User: The target is a phosphonate transporter from Pseudomonadota.

Target sequence: MSDVERDALPFGIVGFPADTTVQVYNATEARLSGLDRASVMGVPFFEAVAQCMNNFMVAQRFEEEPEIDDIVPYVLTLRMRPTKVRLRLLASPETARRYVLIER

Starting nanobody, numbered sequentially: QVQLQESGGGLVAAGGSLRLSCAASGNISRIIATGWYRQAPGKERELVASILSGGSTNYADSVKGRFTISRDNAKNTVYLAMASLKPEDTAVYYCAALTLNTDPYSRDPDGLRLYWGQGTQVTVSS

Folding the sequences together gives this model.
């Protein structure tokens, strides 16, 4: 799936391997989060970008569950602005990259 | 692994209505989102409307209030109801489905895949 295709989606997509360093951060998420893509790419997602998800509800699940497909109602506090979202958490033992989809 | 078949396109007068259908088959349990895109001659393909697996919808500003996307899960079909059509809506309309590929034999490290239908022509005459 190309960057152009990901950037055309109406929801945010964040993708990272097991070490959580950001490999995918689409234009939709950059616009809606207010975080610049260049500053997020290659950065540990839960530790340095999205601390509000660095907990047992989101980040720990990626550490403990080899397979995830779950929708989690959530409140993002990126840049100190609480926003109600629906997170879709995606992981599979058959794919190296995991995803958080962010529906606002 | 997913096939999409559009139908419902055609020629319609300005102010008229059409309903497009997108029937999905194959490994449809992995569909995360379905959307309608359109491409007018000489332009890039643009998102028109989308519906996520959770039911959330999104629309391009140019179609808000005129177009409605909906899903019939029993038929694995997504619809685009188009009303108050304008000549500017003339384009080939494509259905697209976003999937997570969890097939162990595919060995796809990305996992996300966008599947496209073949397109259906909508022509709005003034």
């Amino acid at each position: 799936m190309s960057d152009v295709e990901r950037d055309a989606l109406p929801f945010g997509i964040v993708g990272f391997p097991a070490d959580t360093t950001v490999q995918v951060y689409n234009a939709t998420e950059a616009r809606l989060s207010g975080l610049d893509r260049a500053s997020v790419m290659g950065v540990p997602f839960f530790e340095a970008v999205a601390q509000c998800m660095n907990n047992f509800m989101v980040a720990q699940r990626f550490e403990e569950e080899p397979e995830i497909d779950d929708i989690v109602p959530y409140v993002l506090t990126l840049r100190m602005r609480p926003t109600k979202v629906r997170l879709r958490l995606l992981a599979s033992p058959e794919t190296a990259r995991r995803y958080v989809l962010i529906e606002r | 692994q997913v096939q999409l078949q559009e139908s419902g396109g055609g020629l319609v007068a300005a102010g008229g209505s059409l309903r497009l259908s997108c029937a999905a088959s194959g490994n449809i349990s992995r569909i995360i989102a379905t959307g309608w895109y359109r491409q007018a001659p000489g332009k890039e393909r643009e998102l028109v409307a989308s519906i996520l697996s959770g039911g959330s919808t999104n629309y391009a500003d140019s179609v808000k209030g005129r177009f409605t996307i909906s899903r019939d899960n029993a038929k694995n079909t997504v619809y685009l109801a188009m009303a108050s059509l304008k000549p500017e809506d003339t384009a080939v309309y494509y259905c697209a489905a976003l999937t997570l590929n969890t097939d162990p034999y595919s060995r796809d490290p990305d996992g996300l895949r966008l599947y496209w239908g073949q397109g259906t022509q909508v022509t709005v005459s003034s």

Advisor: All structures and outcomes here come from computation, and none has been checked by experiment.

User: The first trial is Asp108→Pro in the binder's CDR3, where the aspartate grazes the target's Thr95. What happens?

Advisor: The mutation is predicted to be tolerated, with no real change, so the starting design remains the reference. Proline makes no lasting contact, which suggests the aspartate contributes little.

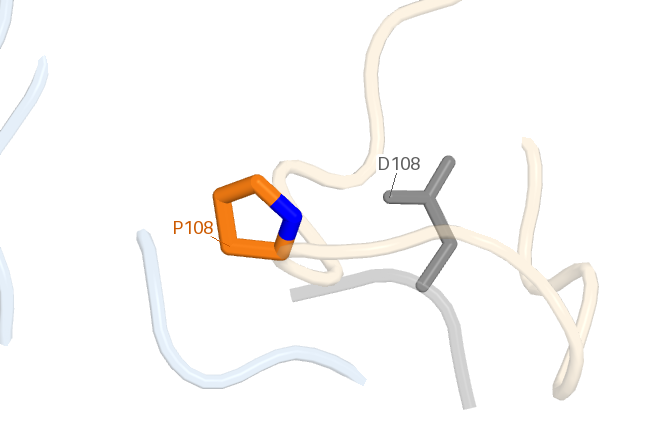
Asp108→Pro, with the old binder overlaid on the new pose, the old side chain gray and the new orange; target residues, blue in close-ups, are too distant to appear. In every panel, a dashed line is a polar contact in that particular model; the description keeps to bonds found in a majority of the models.

User: What about Asn58→Met in CDR2 with Pro104→Arg and Gly111→Ser in CDR3? Asn58 rests on the target's Pro10, Pro104 lies against its Glu94, and Gly111 brushes its Thr95.

Advisor: Together they are predicted to be damaging and are dropped. The binder has no reliable placement, and this trial alone cannot single out a cause.

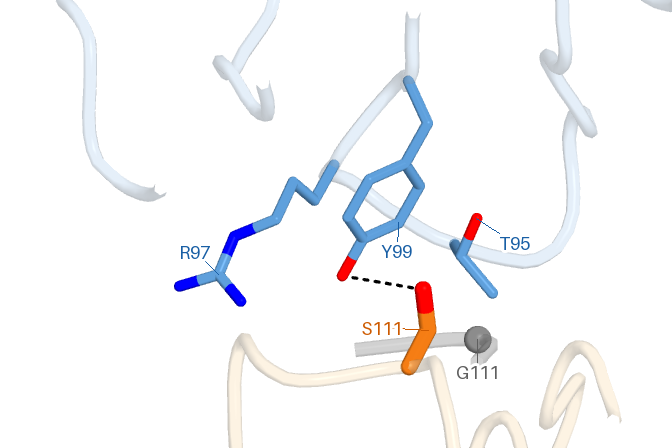
Gly111→Ser with the target's Thr95, Arg97 and Tyr99.

User: And Ser56→Thr and Asn58→Val in CDR2, plus Leu114→Phe in CDR3? On the target, Ser56 hydrogen-bonds to Glu103, Asn58 meets Pro10, and Leu114 sits against Met1 and Glu5.

Advisor: This set is predicted to be tolerated, leaving the reference as it is. Thr56 bonds to the target's Arg86 instead, Val58 keeps Pro10, and Phe114 contacts Met1 and Leu9. Similar contacts seem to replace those lost.

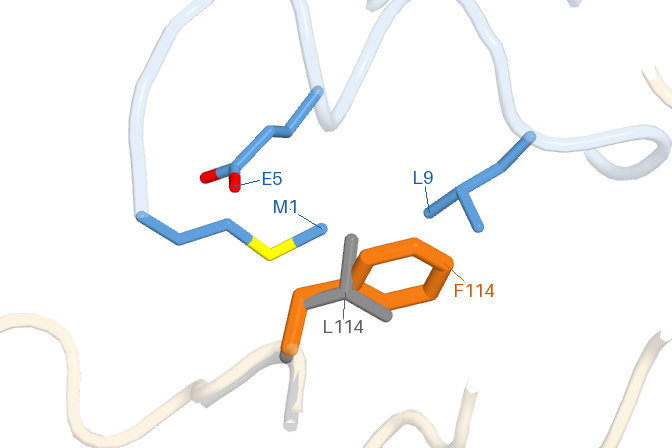
Leu114→Phe with the target's Met1, Glu5 and Leu9.

User: Next come Ile32→Glu in CDR1, and Pro109→Gln and Leu114→Arg in CDR3. Ile32 leans on the target's Arg88, Pro109 pairs backbones with its Arg97, and Leu114 covers its Met1 and Glu5.

Advisor: The combination is predicted to be damaging, and the reference stands. No dependable pose emerges. Charging two hydrophobic positions or losing proline's rigidity could be responsible, but the effects cannot be separated.

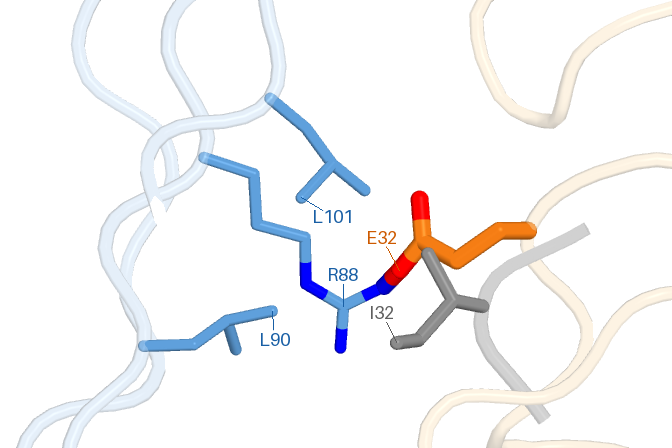
Ile32→Glu with the target's Arg88, Leu90 and Leu101.

User: How does Gly54→Thr fare? This CDR2 glycine only skims the target's Ile71 and Arg86.

Advisor: It is predicted to be advantageous and becomes the reference. Threonine settles against Ile71, so its short, branched side chain probably fills space that glycine leaves empty beside the target's strands.

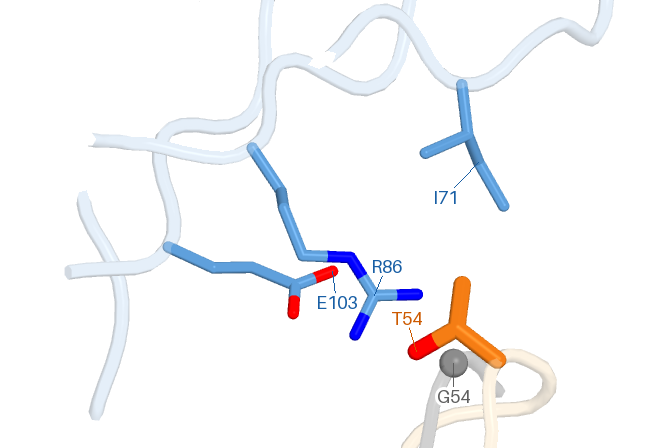
Gly54→Thr with the target's Ile71, Arg86 and Glu103.

User: What does Asn58→Asp do to the binder, at the position next to the target's Pro10?

Advisor: The change is predicted to be damaging and is discarded. The binder's position becomes uncertain. Aspartate is nearly the shape of asparagine, so the likely problem is negative charge beside a nonpolar ring that cannot compensate for lost water.

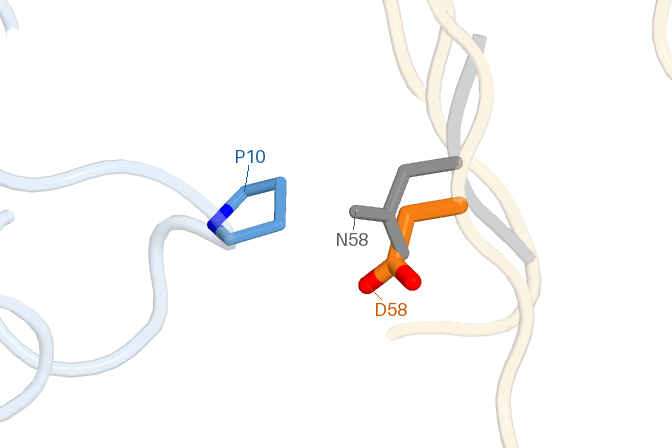
Asn58→Asp with the target's Pro10.

User: What about Ser56→Thr alone, where the binder's serine hydrogen-bonds to the target's Glu103?

Advisor: By itself it is predicted to be tolerated and is not adopted. The threonine hydroxyl reaches both Arg86 and Glu103, and the binder's Trp116 gains a hydrogen bond to the target's Glu5. Either hydroxyl side chain seems adequate, as the extra bonds bring no clear benefit.

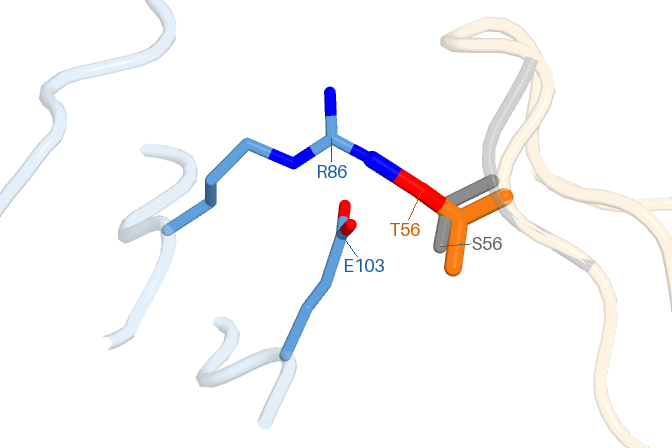
Ser56→Thr with the target's Arg86 and Glu103.

User: Now Leu114→Ala. In the current reference, this binder leucine rests against the target's Glu5.

Advisor: Shortening it is predicted to be damaging, so leucine stays. Alanine scarcely reaches the target's Met1 and Glu5. Since phenylalanine is accommodated in an earlier combination, the position appears to need hydrophobic bulk.

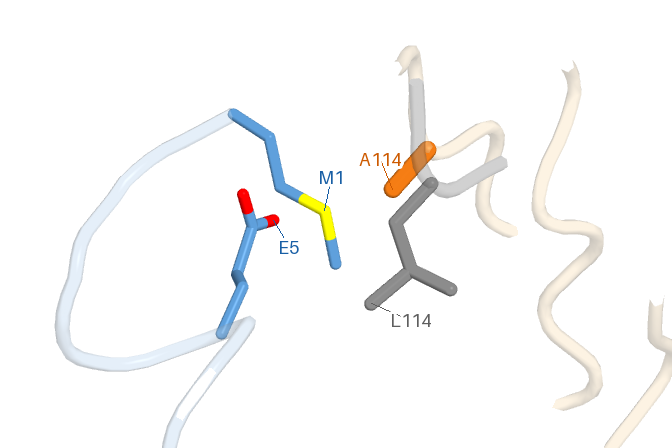
Leu114→Ala with the target's Met1 and Glu5.

User: In CDR1, Arg30 has only slight contact with the target's Glu67. What does Arg30→Ile do?

Advisor: It is predicted to be damaging, and the reference keeps arginine. Isoleucine has no persistent partner on the target. The contacts explain little here, though attraction between arginine and Glu67 could act at a distance.

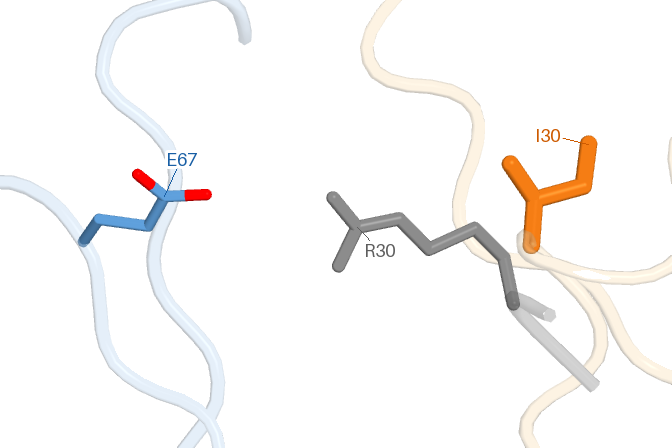
Arg30→Ile with the target's Glu67.

User: And Gly111→Ser on its own? The binder's glycine lightly touches the target's Thr95 and Tyr99.

Advisor: Even alone, it is predicted to be damaging and is rejected. The complex has no trustworthy pose. CDR3 may need a backbone bend that favors glycine, or lack room for a side chain. This could also contribute to the second trial's result.

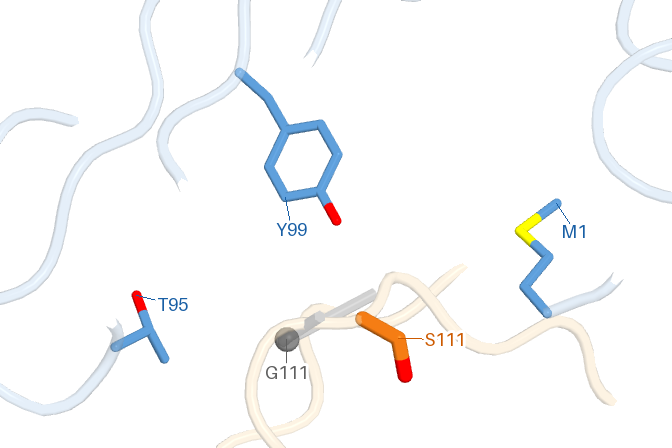
Gly111→Ser with the target's Met1, Thr95 and Tyr99.

User: What about Ile32→Leu? In the reference, the binder's Ile32 lies against the target's Arg88 and makes a backbone hydrogen bond to it.

Advisor: The swap is predicted to be tolerated, with no gain to carry forward. Leucine contacts the target's Leu90 instead, so this surface apparently accepts either branched hydrophobic residue.

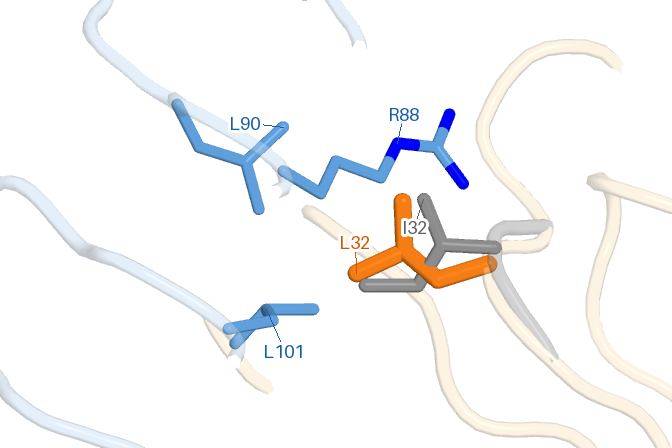
Ile32→Leu with the target's Arg88, Leu90 and Leu101.

User: Next is Asp110→Ile in CDR3. The aspartate forms salt bridges with the target's Arg6 and Arg97, and hydrogen bonds with its Met1 backbone and Tyr99, the latter through both backbone and side chain.

Advisor: This replacement is predicted to be damaging, so aspartate remains. The binder can no longer be placed with confidence. Isoleucine offers neither charge nor side-chain hydrogen bonds, which probably dismantles a polar anchor.

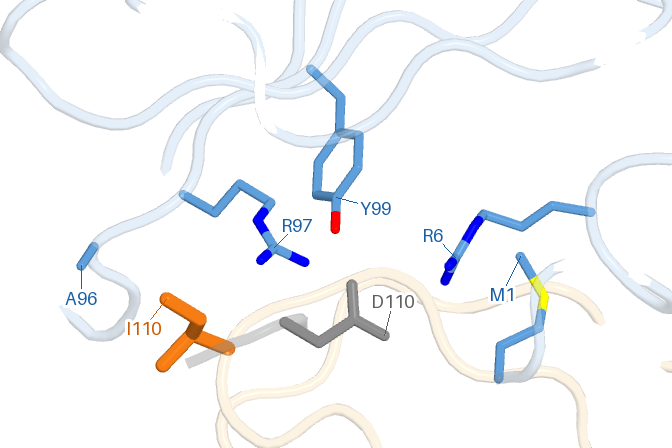
Asp110→Ile with the target's Met1, Arg6, Ala96, Arg97 and Tyr99.

User: What happens with Arg30→Asp, at the binder position that grazes the target's Glu67?

Advisor: Reversing the charge is predicted to be damaging and is not kept. Aspartate finds no stable contact, although the binder's framework Tyr37 gains a hydrogen bond to the backbone of the target's Ala8. Both replacements of Arg30 remove a positive charge, which may be what matters near Glu67.

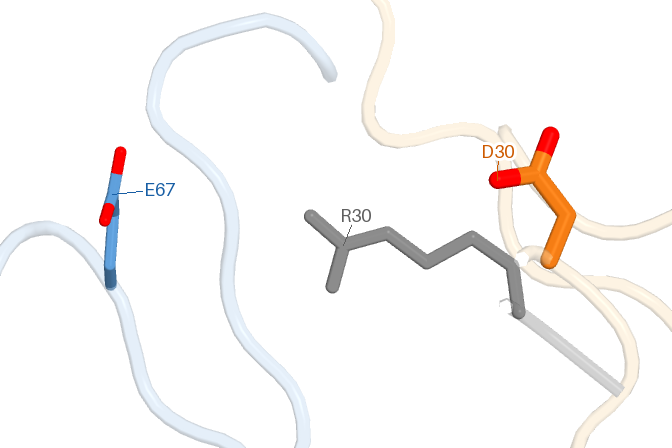
Arg30→Asp with the target's Glu67.

User: How about Leu52→Thr and Ser56→Thr in CDR2, with Leu100→Phe in CDR3? On the target, Leu52 contacts Phe11 and Glu103, Ser56 bonds to Glu103, and Leu100 touches Leu90.

Advisor: The trio is predicted to be strongly advantageous and becomes the reference. Thr52 keeps both contacts and adds a hydrogen bond to Glu103, while Thr56 bonds to Arg86 and Glu103. Phe100 spreads across the target's Leu90, Ala91, Ser92, Thr95 and Tyr99.

Elsewhere, the binder's Ile32 gains the target's Leu101 but loses its backbone bond to Arg88. Binder Leu98 reaches target Leu9, and binder Pro109 pairs backbones with target Ala96.

Ser56→Thr alone is neutral, so the added hydroxyl at 52 and the broad ring at 100 are plausible sources of the gain, though neither is isolated.

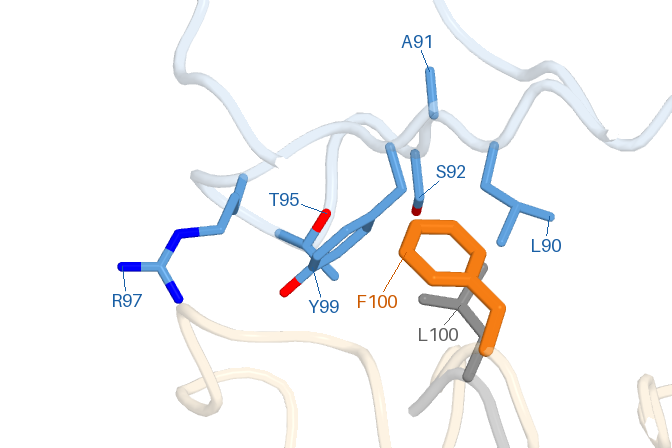
Leu100→Phe with the target's Leu90, Ala91, Ser92, Thr95, Arg97 and Tyr99.

User: What does Asn58→Ser do, with the binder's asparagine still against the target's Pro10?

Advisor: Serine is predicted to be advantageous, giving a new reference. It keeps the Pro10 contact, while the binder's framework Leu47 loses its own. The contacts don't explain the gain, but a preference for small, uncharged residues would fit the earlier trials containing valine, aspartate and methionine.

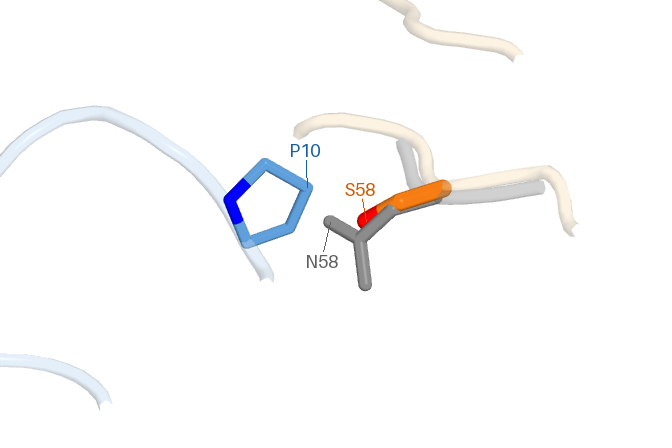
Asn58→Ser with the target's Pro10.

User: Now Thr52→Ile and Thr54→Lys in CDR2, with Asn101→Arg in CDR3. On the target, Thr52 touches Phe11 and bonds to Glu103. Thr54 contacts Ile71 and bonds to Arg86 and Glu103. Asn101 bonds to Ser92 and Glu94 and lies against Thr95.

Advisor: These mutations are predicted to be severely damaging, and the reference holds. Ile52 only rests on Glu103, and Lys54 on Ile71. Arg101 forms a salt bridge with the target's Glu67 and still touches Ser92.

The binder's Ile32 regains its backbone bond to Arg88 but leaves Leu101, its Leu47 returns to Pro10, and its Phe100 loses Thr95. The hydrogen bonds lost at all three mutated positions probably outweigh the new salt bridge, though no single mutation can be blamed.

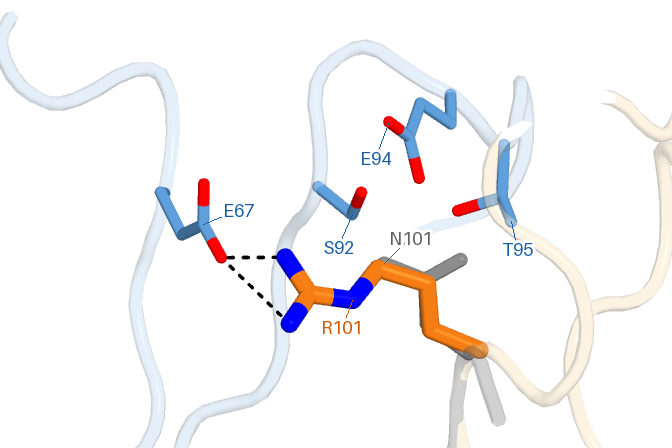
Asn101→Arg with the target's Glu67, Ser92, Glu94 and Thr95.

User: Which design is best overall?

Advisor: The one from the Asn58→Ser trial, which carries Leu52→Thr, Gly54→Thr, Ser56→Thr, Asn58→Ser and Leu100→Phe. Its modelled interface is confident and far better than the starting one.

Its sequence: QVQLQESGGGLVAAGGSLRLSCAASGNISRIIATGWYRQAPGKERELVASITSTGTTSYADSVKGRFTISRDNAKNTVYLAMASLKPEDTAVYYCAALTFNTDPYSRDPDGLRLYWGQGTQVTVSS

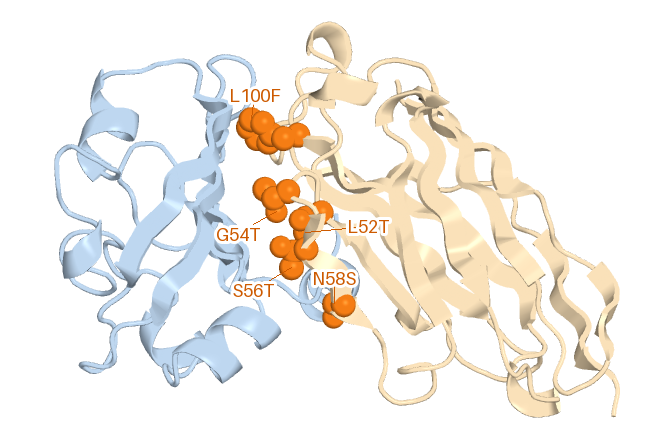
The whole final complex, with the target pale blue, the binder pale orange and the side chains that differ from the start as orange spheres.

User: What does this target want from a binder?

Advisor: In CDR2, the predictions favor short hydroxyl side chains: threonines at 52, 54 and 56 around the target's Arg86 and Glu103, Ser53 bonding to its Arg88, and serine at 58 beside its Pro10.

In CDR3, they favor Asp110 against the target's Arg6, Arg97 and Tyr99, flanked by Pro109's backbone pairing and Gly111. The best design also has an aromatic ring at 100 over the target's Leu90 and Tyr99, and Asn101 bonding to its Ser92 and Glu94. Hydrophobic residues at 98, 112 and 114 surround the target's Met1. In CDR1, arginine suits 30, and isoleucine or leucine suits 32.

The predictions disfavor negative charge at 58, shrinking Leu114, and replacing Arg30, Asp110 or Gly111. Trading the short hydrogen-bonding residues at 52, 54 and 101 for hydrophobic or long charged ones also looks costly, though that evidence comes from a combined change.